The target is a peptidoglycan-binding protein from Streptomyces.

Target sequence: MNVRALRTKAGLSAAAVALAGVGLAVTTATPASALSACSGSKTLYTASGALANLPALNGSIYNCQLAQGNAGTGVKRLQLALNLCYDRDLDLDGIFGPATKAALVYAQGKAGTSADGIYGPNTRDAIKWPWWTEAYYSCYKRP

Starting binder sequence: NMKKKIEELADEFLEEYKKAKTEKEKIKVIKEFLKKLEKVTGKKPSEFFYRMIKNNAPTLNKKMLLKFLQWFLVQ

A model of the two together, with the target as the first chain:
Amino acid sequence: MNVRALRTKAGLSAAAVALAGVGLAVTTATPASALSACSGSKTLYTASGALANLPALNGSIYNCQLAQGNAGTGVKRLQLALNLCYDRDLDLDGIFGPATKAALVYAQGKAGTSADGIYGPNTRDAIKWPWWTEAYYSCYKRP
Amino acid sequence: NMKKKIEELADEFLEEYKKAKTEKEKIKVIKEFLKKLEKVTGKKPSEFFYRMIKNNAPTLNKKMLLKFLQWFLVQ
Repeated sequence: MNVRALRTKAGLSAAAVALAGVGLAVTTATPASALSACSGSKTLYTASGALANLPALNGSIYNCQLAQGNAGTGVKRLQLALNLCYDRDLDLDGIFGPATKAALVYAQGKAGTSADGIYGPNTRDAIKWPWWTEAYYSCYKRP
Repeated sequence: NMKKKIEELADEFLEEYKKAKTEKEKIKVIKEFLKKLEKVTGKKPSEFFYRMIKNNAPTLNKKMLLKFLQWFLVQ
């Protein structure tokens, strides 16, 4: 009896079931939850008046993402945080390229979150941000 | 390039600040640095940034000064 393995583009489906002739599985695309890009930034304040600038979309830090290929002010804010709080050496060009991805993977690993190189709500809450006063800045997670 | 010019300004500032003996001389060094920074970058330093430099200058090293300058550049 010949078992024919079906190639799946996702590569994630269990291959075999009872095999028989036509294998199971055409790969089904799982609906991806694609967030819009954090193309801008928003200034946040702590109760004590320290400030940070985070990636945002339409004035909201929530429900947006940044990944390789994105560009803009949101990327600049992420790059700055990676340099200041994770000692990366990124150009602050606002272009999410391979160097920005590698720096983000590093920071995600340090923060104990999924190190997938994609900036989203989980990474926003897990990484440290630079919070500024007239006296100094300190790196800590968004309160 | 601009990155190199900013690093040269940072080195010059730290050297000149260290040589300054009076508070007047130290303030002059800071203001000269901010003038040169504006000329190189086209960005006007804010009163907030001036105070941040002034408050930290006695203990700044190059690594930390470059981090402050990175923040300034993205404003």

All structures and effects described here come from computational predictions, not from measurements.

Does F68I favour binding or disfavour it, given that Phe68, in the binder's fourth helix, packs against the target's Trp132 and Tyr137?

It favours binding in the prediction. Ile68 keeps the contact with Trp132 and exchanges Tyr137 for Tyr136. The binder's Met64 makes the same switch and adds a hydrogen bond from its backbone to Tyr136, while the binder's Gln75 gains one to the target's Asn53. The smaller hydrophobic side chain probably lets the helix settle more comfortably against these aromatic residues. This mutant becomes the parent, the design on which further changes are made.

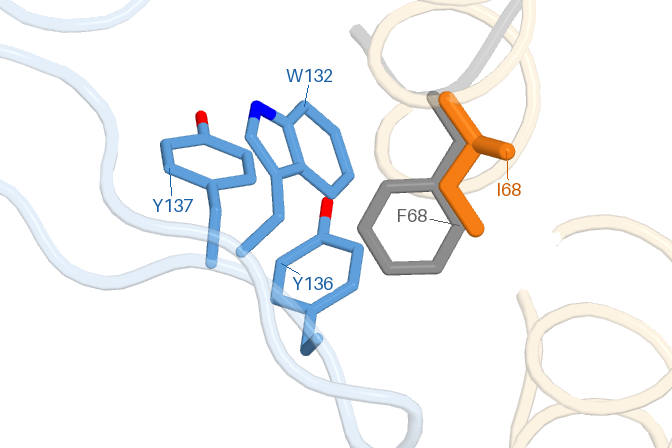
F68I beside the target's Trp132, Tyr136 and Tyr137, with the old side chain in gray, the new one in orange and target residues in blue. Dashes in these pictures mark polar contacts in a single prediction; the text goes by what most predictions agree on, which may be fewer bonds.

Trp71, in the same binder helix, packs on the target's Leu80 and Trp132 and hydrogen-bonds to its Asn53. Is the W71F mutant better than the parent, worse, or the same?

About the same in predicted binding, so the parent stays. Phe71 touches the target's Leu51 and Trp132, giving up Leu80 and the hydrogen bond, and the binder's Met64 loses its backbone bond. A ring against Trp132 may be most of what this position needs.

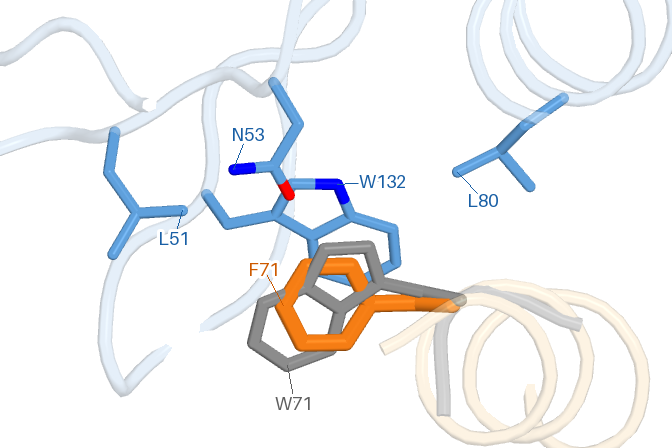
W71F with the target's Leu51, Asn53, Leu80 and Trp132.

Next door, the binder's Gln70 hydrogen-bonds to the target's Asn83 and rests against its Leu92. Should Q70K go into an affinity-maturation round?

No; it is predicted to undermine binding. Lys70 loses the hydrogen bond and only grazes the target's Leu80 and Leu92, although the binder's Trp71 picks up Leu51. A neutral amide can pair with asparagine while lying among leucines, whereas a positive charge is probably harder to accommodate there.

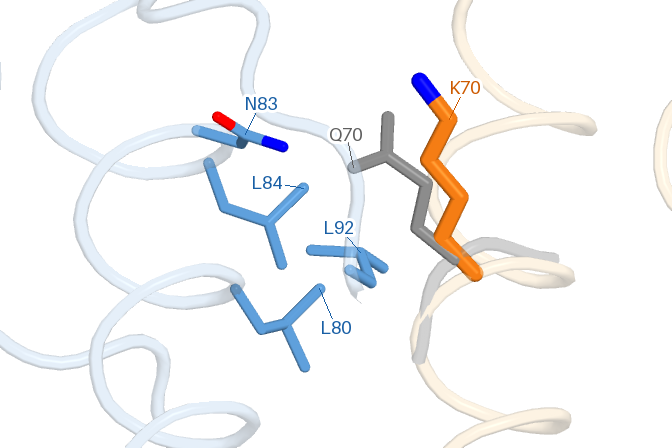
Q70K with the target's Leu80, Asn83, Leu84 and Leu92.

Asn55, in the binder's third helix, hydrogen-bonds to the backbone of Glu134 in a target loop. In the model, does N55F tighten or loosen the complex?

Neither; the modelled complex is about as tight as before, and the change is not kept. Phe55 cannot make the hydrogen bond and packs on the target's Ala135 instead. One modest contact may simply be standing in for another.

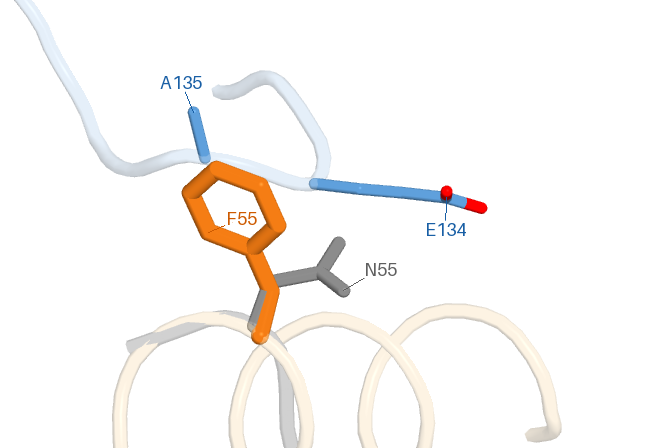
N55F beside the target's Glu134 and Ala135.

What happens to binding if N55Y puts a tyrosine in place of that same asparagine and its bond to the target's Glu134 backbone?

Predicted binding stays put, and so does the parent. Tyr55 leans on the target's Ala135 as phenylalanine does, and the binder's Gln75 loses its bond to Asn53. The added hydroxyl finds no steady partner on the target, which may be why it brings no advantage.

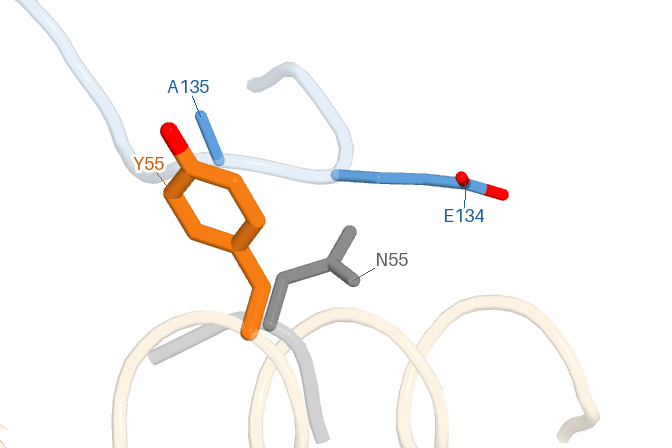
N55Y beside the target's Glu134 and Ala135.

Met52, also in the binder's third helix, packs against the target's Trp132 and Glu134. Does M52N favour binding or disfavour it?

The prediction is that it disfavours binding. Asn52 still touches Glu134 and forms hydrogen bonds with the backbone of Thr133 and Glu134, but it no longer reaches Trp132. Elsewhere, the binder's Lys63 gains a salt bridge to the target's Asp87 and its Lys67 bonds to the Leu84 backbone, while Met64 and Gln75 lose their hydrogen bonds. The new polar contacts apparently cannot make up for leaving the tryptophan less covered.

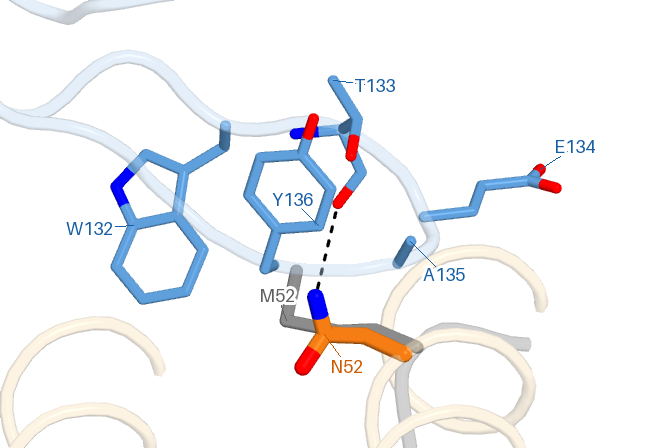
M52N with the target's Trp132, Thr133, Glu134, Ala135 and Tyr136.

Back at the binder's Trp71, which contacts the target's Asn53, Leu80 and Trp132, is the W71Y mutant better than the parent, worse, or the same?

Much the same, by prediction, and it is not carried forward. Tyr71 holds on to Trp132 alone. The binder's Ile68 slips off that residue, and Met64 and Gln75 lose their hydrogen bonds. The contacts do not explain why these losses cost so little, though all three aromatic side chains tried at position 71 do meet Trp132.

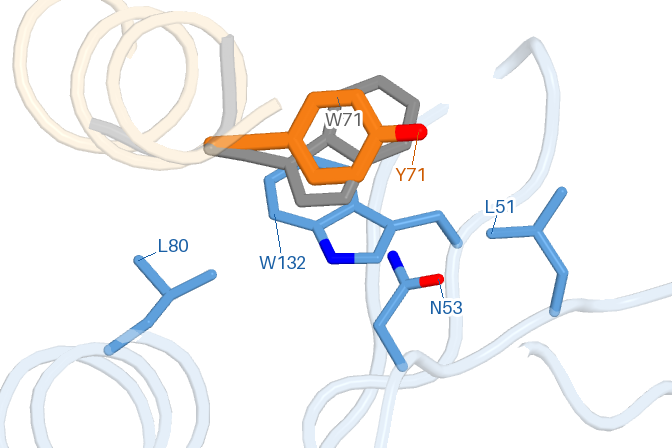
W71Y with the target's Leu51, Asn53, Leu80 and Trp132.

Met64, in the binder's fourth helix, packs on the target's Tyr136 and hydrogen-bonds to it through its own backbone. Does M64I belong in an affinity-maturation round?

No; it seems to weaken the modelled binding. Ile64 still touches Tyr136, but the backbone bond disappears, as does the bond between the binder's Gln75 and the target's Asn53. Both bonds also vanish with W71Y at no clear cost, so they are unlikely to be the whole explanation. Isoleucine branches close to the backbone and may fit against the tyrosine less well than long, flexible methionine.

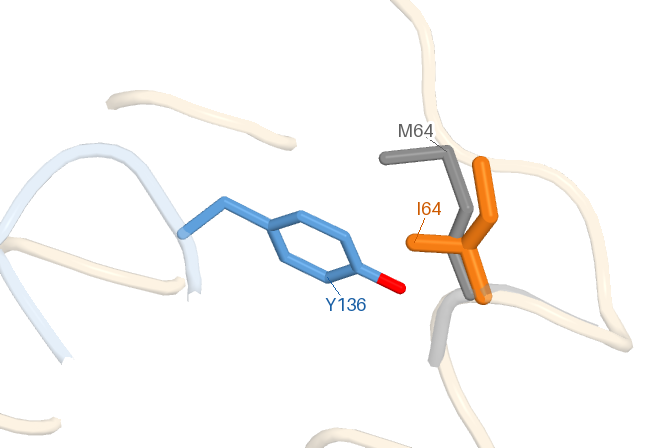
M64I beside the target's Tyr136.

Does M52H, which replaces the binder's methionine lying against the target's Trp132 and Glu134, tighten or loosen the modelled complex?

Neither, it seems, so the parent keeps its methionine. His52 maintains both contacts, adds Tyr136 and hydrogen-bonds to the Thr133 backbone. The binder's Lys63 and Lys67 gain the same polar contacts as with M52N, but Met64 leaves Tyr136 and Lys67 leaves Tyr137. Unlike asparagine, histidine still covers Trp132, which may be why this polar side chain is tolerated.

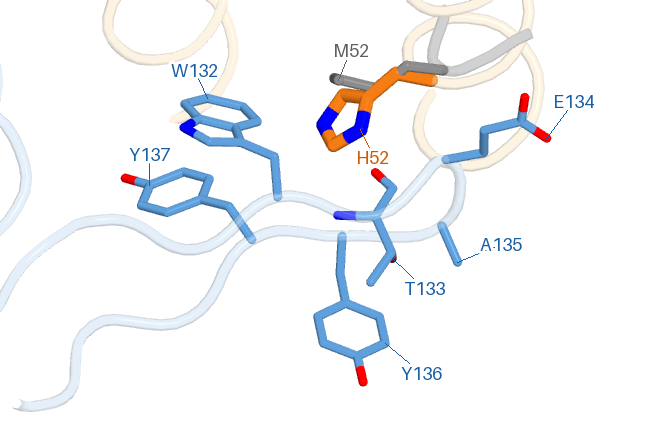
M52H with the target's Trp132, Thr133, Glu134, Ala135, Tyr136 and Tyr137.

And what happens to binding if M52L puts leucine in the binder where methionine meets the target's Trp132 and Glu134?

Predicted binding increases. Leu52 packs on the same two residues, and the binder's Trp71 gains a contact with the target's Leu51. The contacts alone say little about the gain. Leucine is hydrophobic, suits a helix and is less flexible than methionine, so it may cover the tryptophan at a smaller cost in freedom of movement. This mutant, carrying F68I+M52L, becomes the parent.

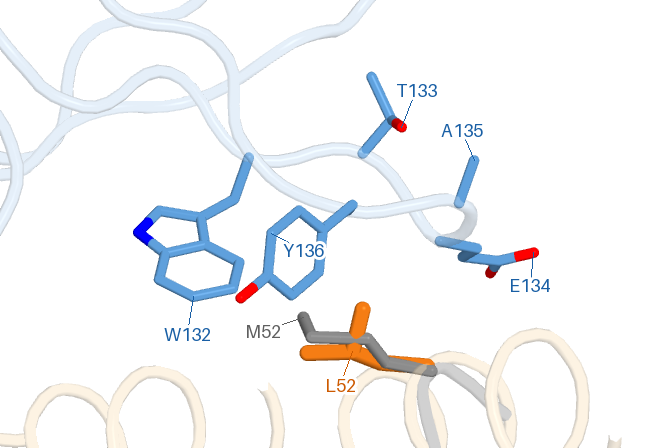
M52L with the target's Trp132, Thr133, Glu134, Ala135 and Tyr136.

Lys24, in the binder's second helix, has no lasting contact with the target. Does the charge reversal K24E favour binding or disfavour it?

Neither, according to the prediction, and the change is left out. Glu24 makes no steady contact either, so its charge probably matters little to the interface. The binder's Val74 loses its contact with the target's Leu80, without apparent consequence.

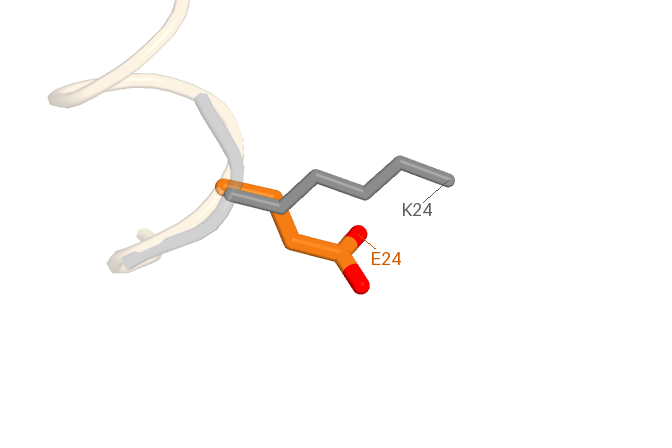
K24E, with no target residue near enough to be drawn.

Lys35, further along that binder helix, also makes no steady contact with the target. Is the K35R mutant better than the parent, worse, or the same?

Its predicted binding is about the same, and the parent stands. Arg35 preserves the positive charge and likewise finds no partner on the target. Here too, the binder's Val74 parts from Leu80 at no evident cost.

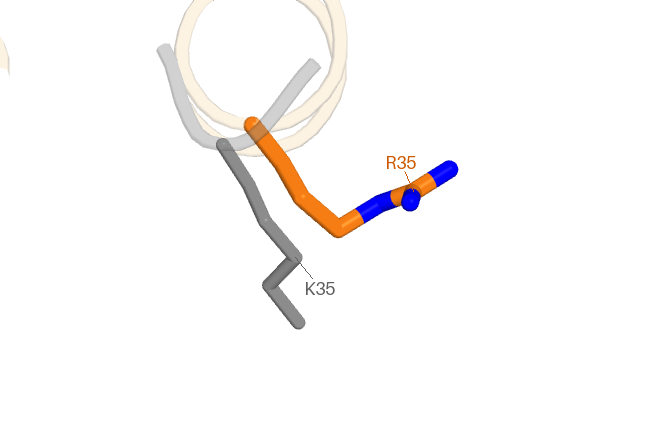
K35R, with no target residue within drawing range.

Tyr50 sits in the binder's third helix without consistently touching the target. Should Y50F be included in an affinity-maturation round?

It is optional; predicted binding seems unaffected, and the tyrosine is retained. Phe50 does not engage the target, and no contacts shift elsewhere. The missing hydroxyl appears to have had no role in the interface.

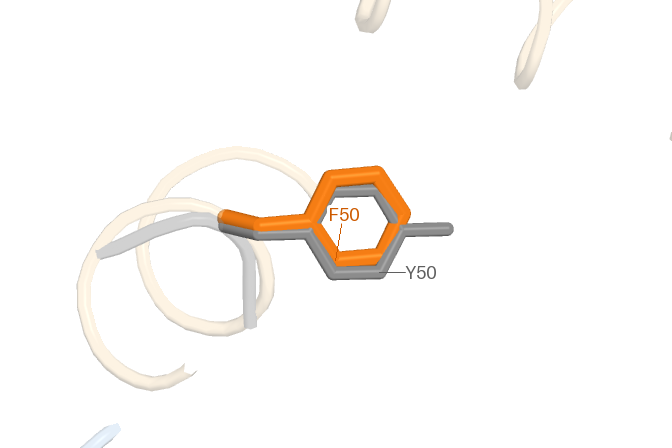
Y50F, with no target residue close enough to be shown.

The binder's Met64 still lies against the target's Tyr136, with its backbone hydrogen-bonded to that residue. In the model, does M64T tighten or loosen the complex?

It loosens the predicted complex. Thr64 touches Tyr136 but loses the backbone bond, and the binder's Gln75 lets go of Asn53, although Val74 gains packing on the target's Arg77. Polar threonine and hydrophobic isoleucine both fare worse here, which points to their shared shape. Both are shorter than methionine and branch at the first side-chain carbon, a feature that also tends to sit less well in helices.

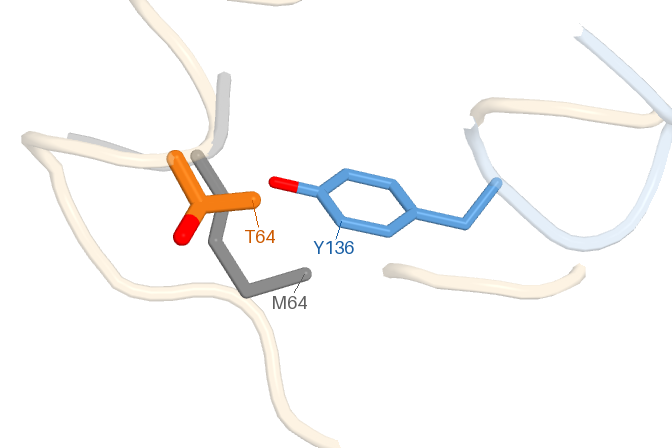
M64T beside the target's Tyr136.

Val74, near the end of the binder's fourth helix, packs on the target's Lys76, Leu80 and Leu92, and its backbone hydrogen-bonds to Arg77. What happens to binding with V74F?

Binding is predicted to decrease. Phe74 keeps Lys76, Leu92 and the backbone bond but loses Leu80. The binder's Gln70 also comes away from the target's Leu84, while Leu52 gains Tyr136. Since the Leu80 contact disappears harmlessly in other mutants, the likelier problem is bulk: the ring may keep this end of the helix from seating closely.

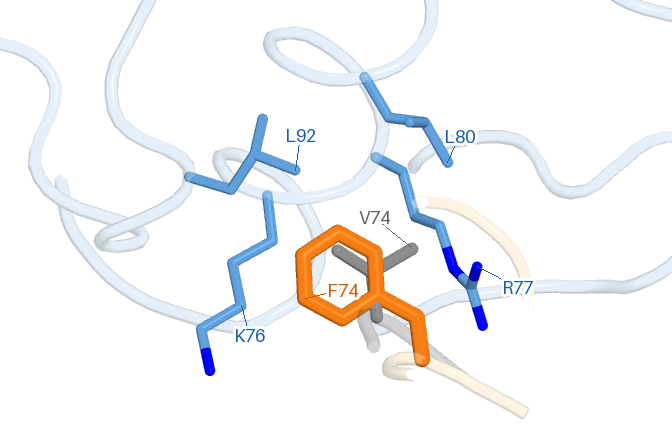
V74F with the target's Lys76, Arg77, Leu80 and Leu92.

The binder's Asn55 remains bonded to the backbone of the target's Glu134. Does N55R favour binding or disfavour it?

Neither, as far as the prediction shows, so asparagine stays. Arg55 packs on the target's Ala135 and forms no salt bridge with Glu134, despite their opposite charges. The binder's Phe48 loses its contact with Trp132. With aromatic and charged replacements faring alike, position 55 appears to be a tolerant one.

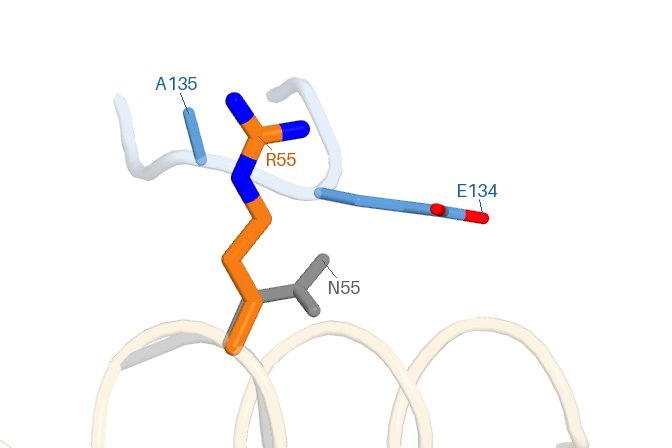
N55R beside the target's Glu134 and Ala135.

The best design overall is F68I+M52L. It is predicted to bind far better than the starting design, and its interface is modelled with confidence.

Final binder sequence: NMKKKIEELADEFLEEYKKAKTEKEKIKVIKEFLKKLEKVTGKKPSEFFYRLIKNNAPTLNKKMLLKILQWFLVQ

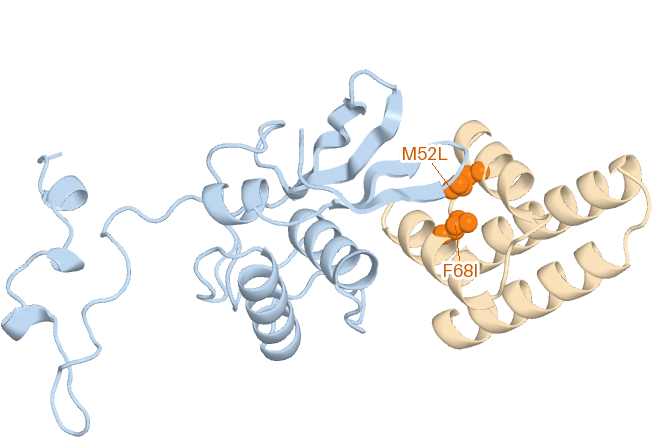
The final complex, with the target in pale blue, the binder in pale orange and the side chains that differ from the start as orange spheres.

What, then, does this target want from a binder? The predictions favour hydrophobic cover for its Trp132, supplied by binder positions 48, 52, 68 and 71. Leucine does best of the residues tried at 52, isoleucine beats phenylalanine at 68, and tryptophan, phenylalanine or tyrosine serves at 71. Around this core, they favour methionine at 64 against the target's Tyr136, glutamine at 70 paired with its Asn83, and compact valine at 74 beside its Leu80 and Leu92. The binder's Arg51 forms a salt bridge with Glu134, its Asn56 bonds to the Ala135 backbone, and its Lys67 packs on Leu84 and Tyr137, though none of these three, nor Phe48, is tested by a change.

Binder position 55 accepts varied side chains, and the changes at 24, 35 and 50 make little predicted difference. What the predictions disfavour is a short polar residue at 52, a short branched one at 64, lysine at 70 and a bulky ring at 74. Extra hydrogen bonds are not enough in themselves, and they appear to be a poor trade for close packing on the target's Trp132.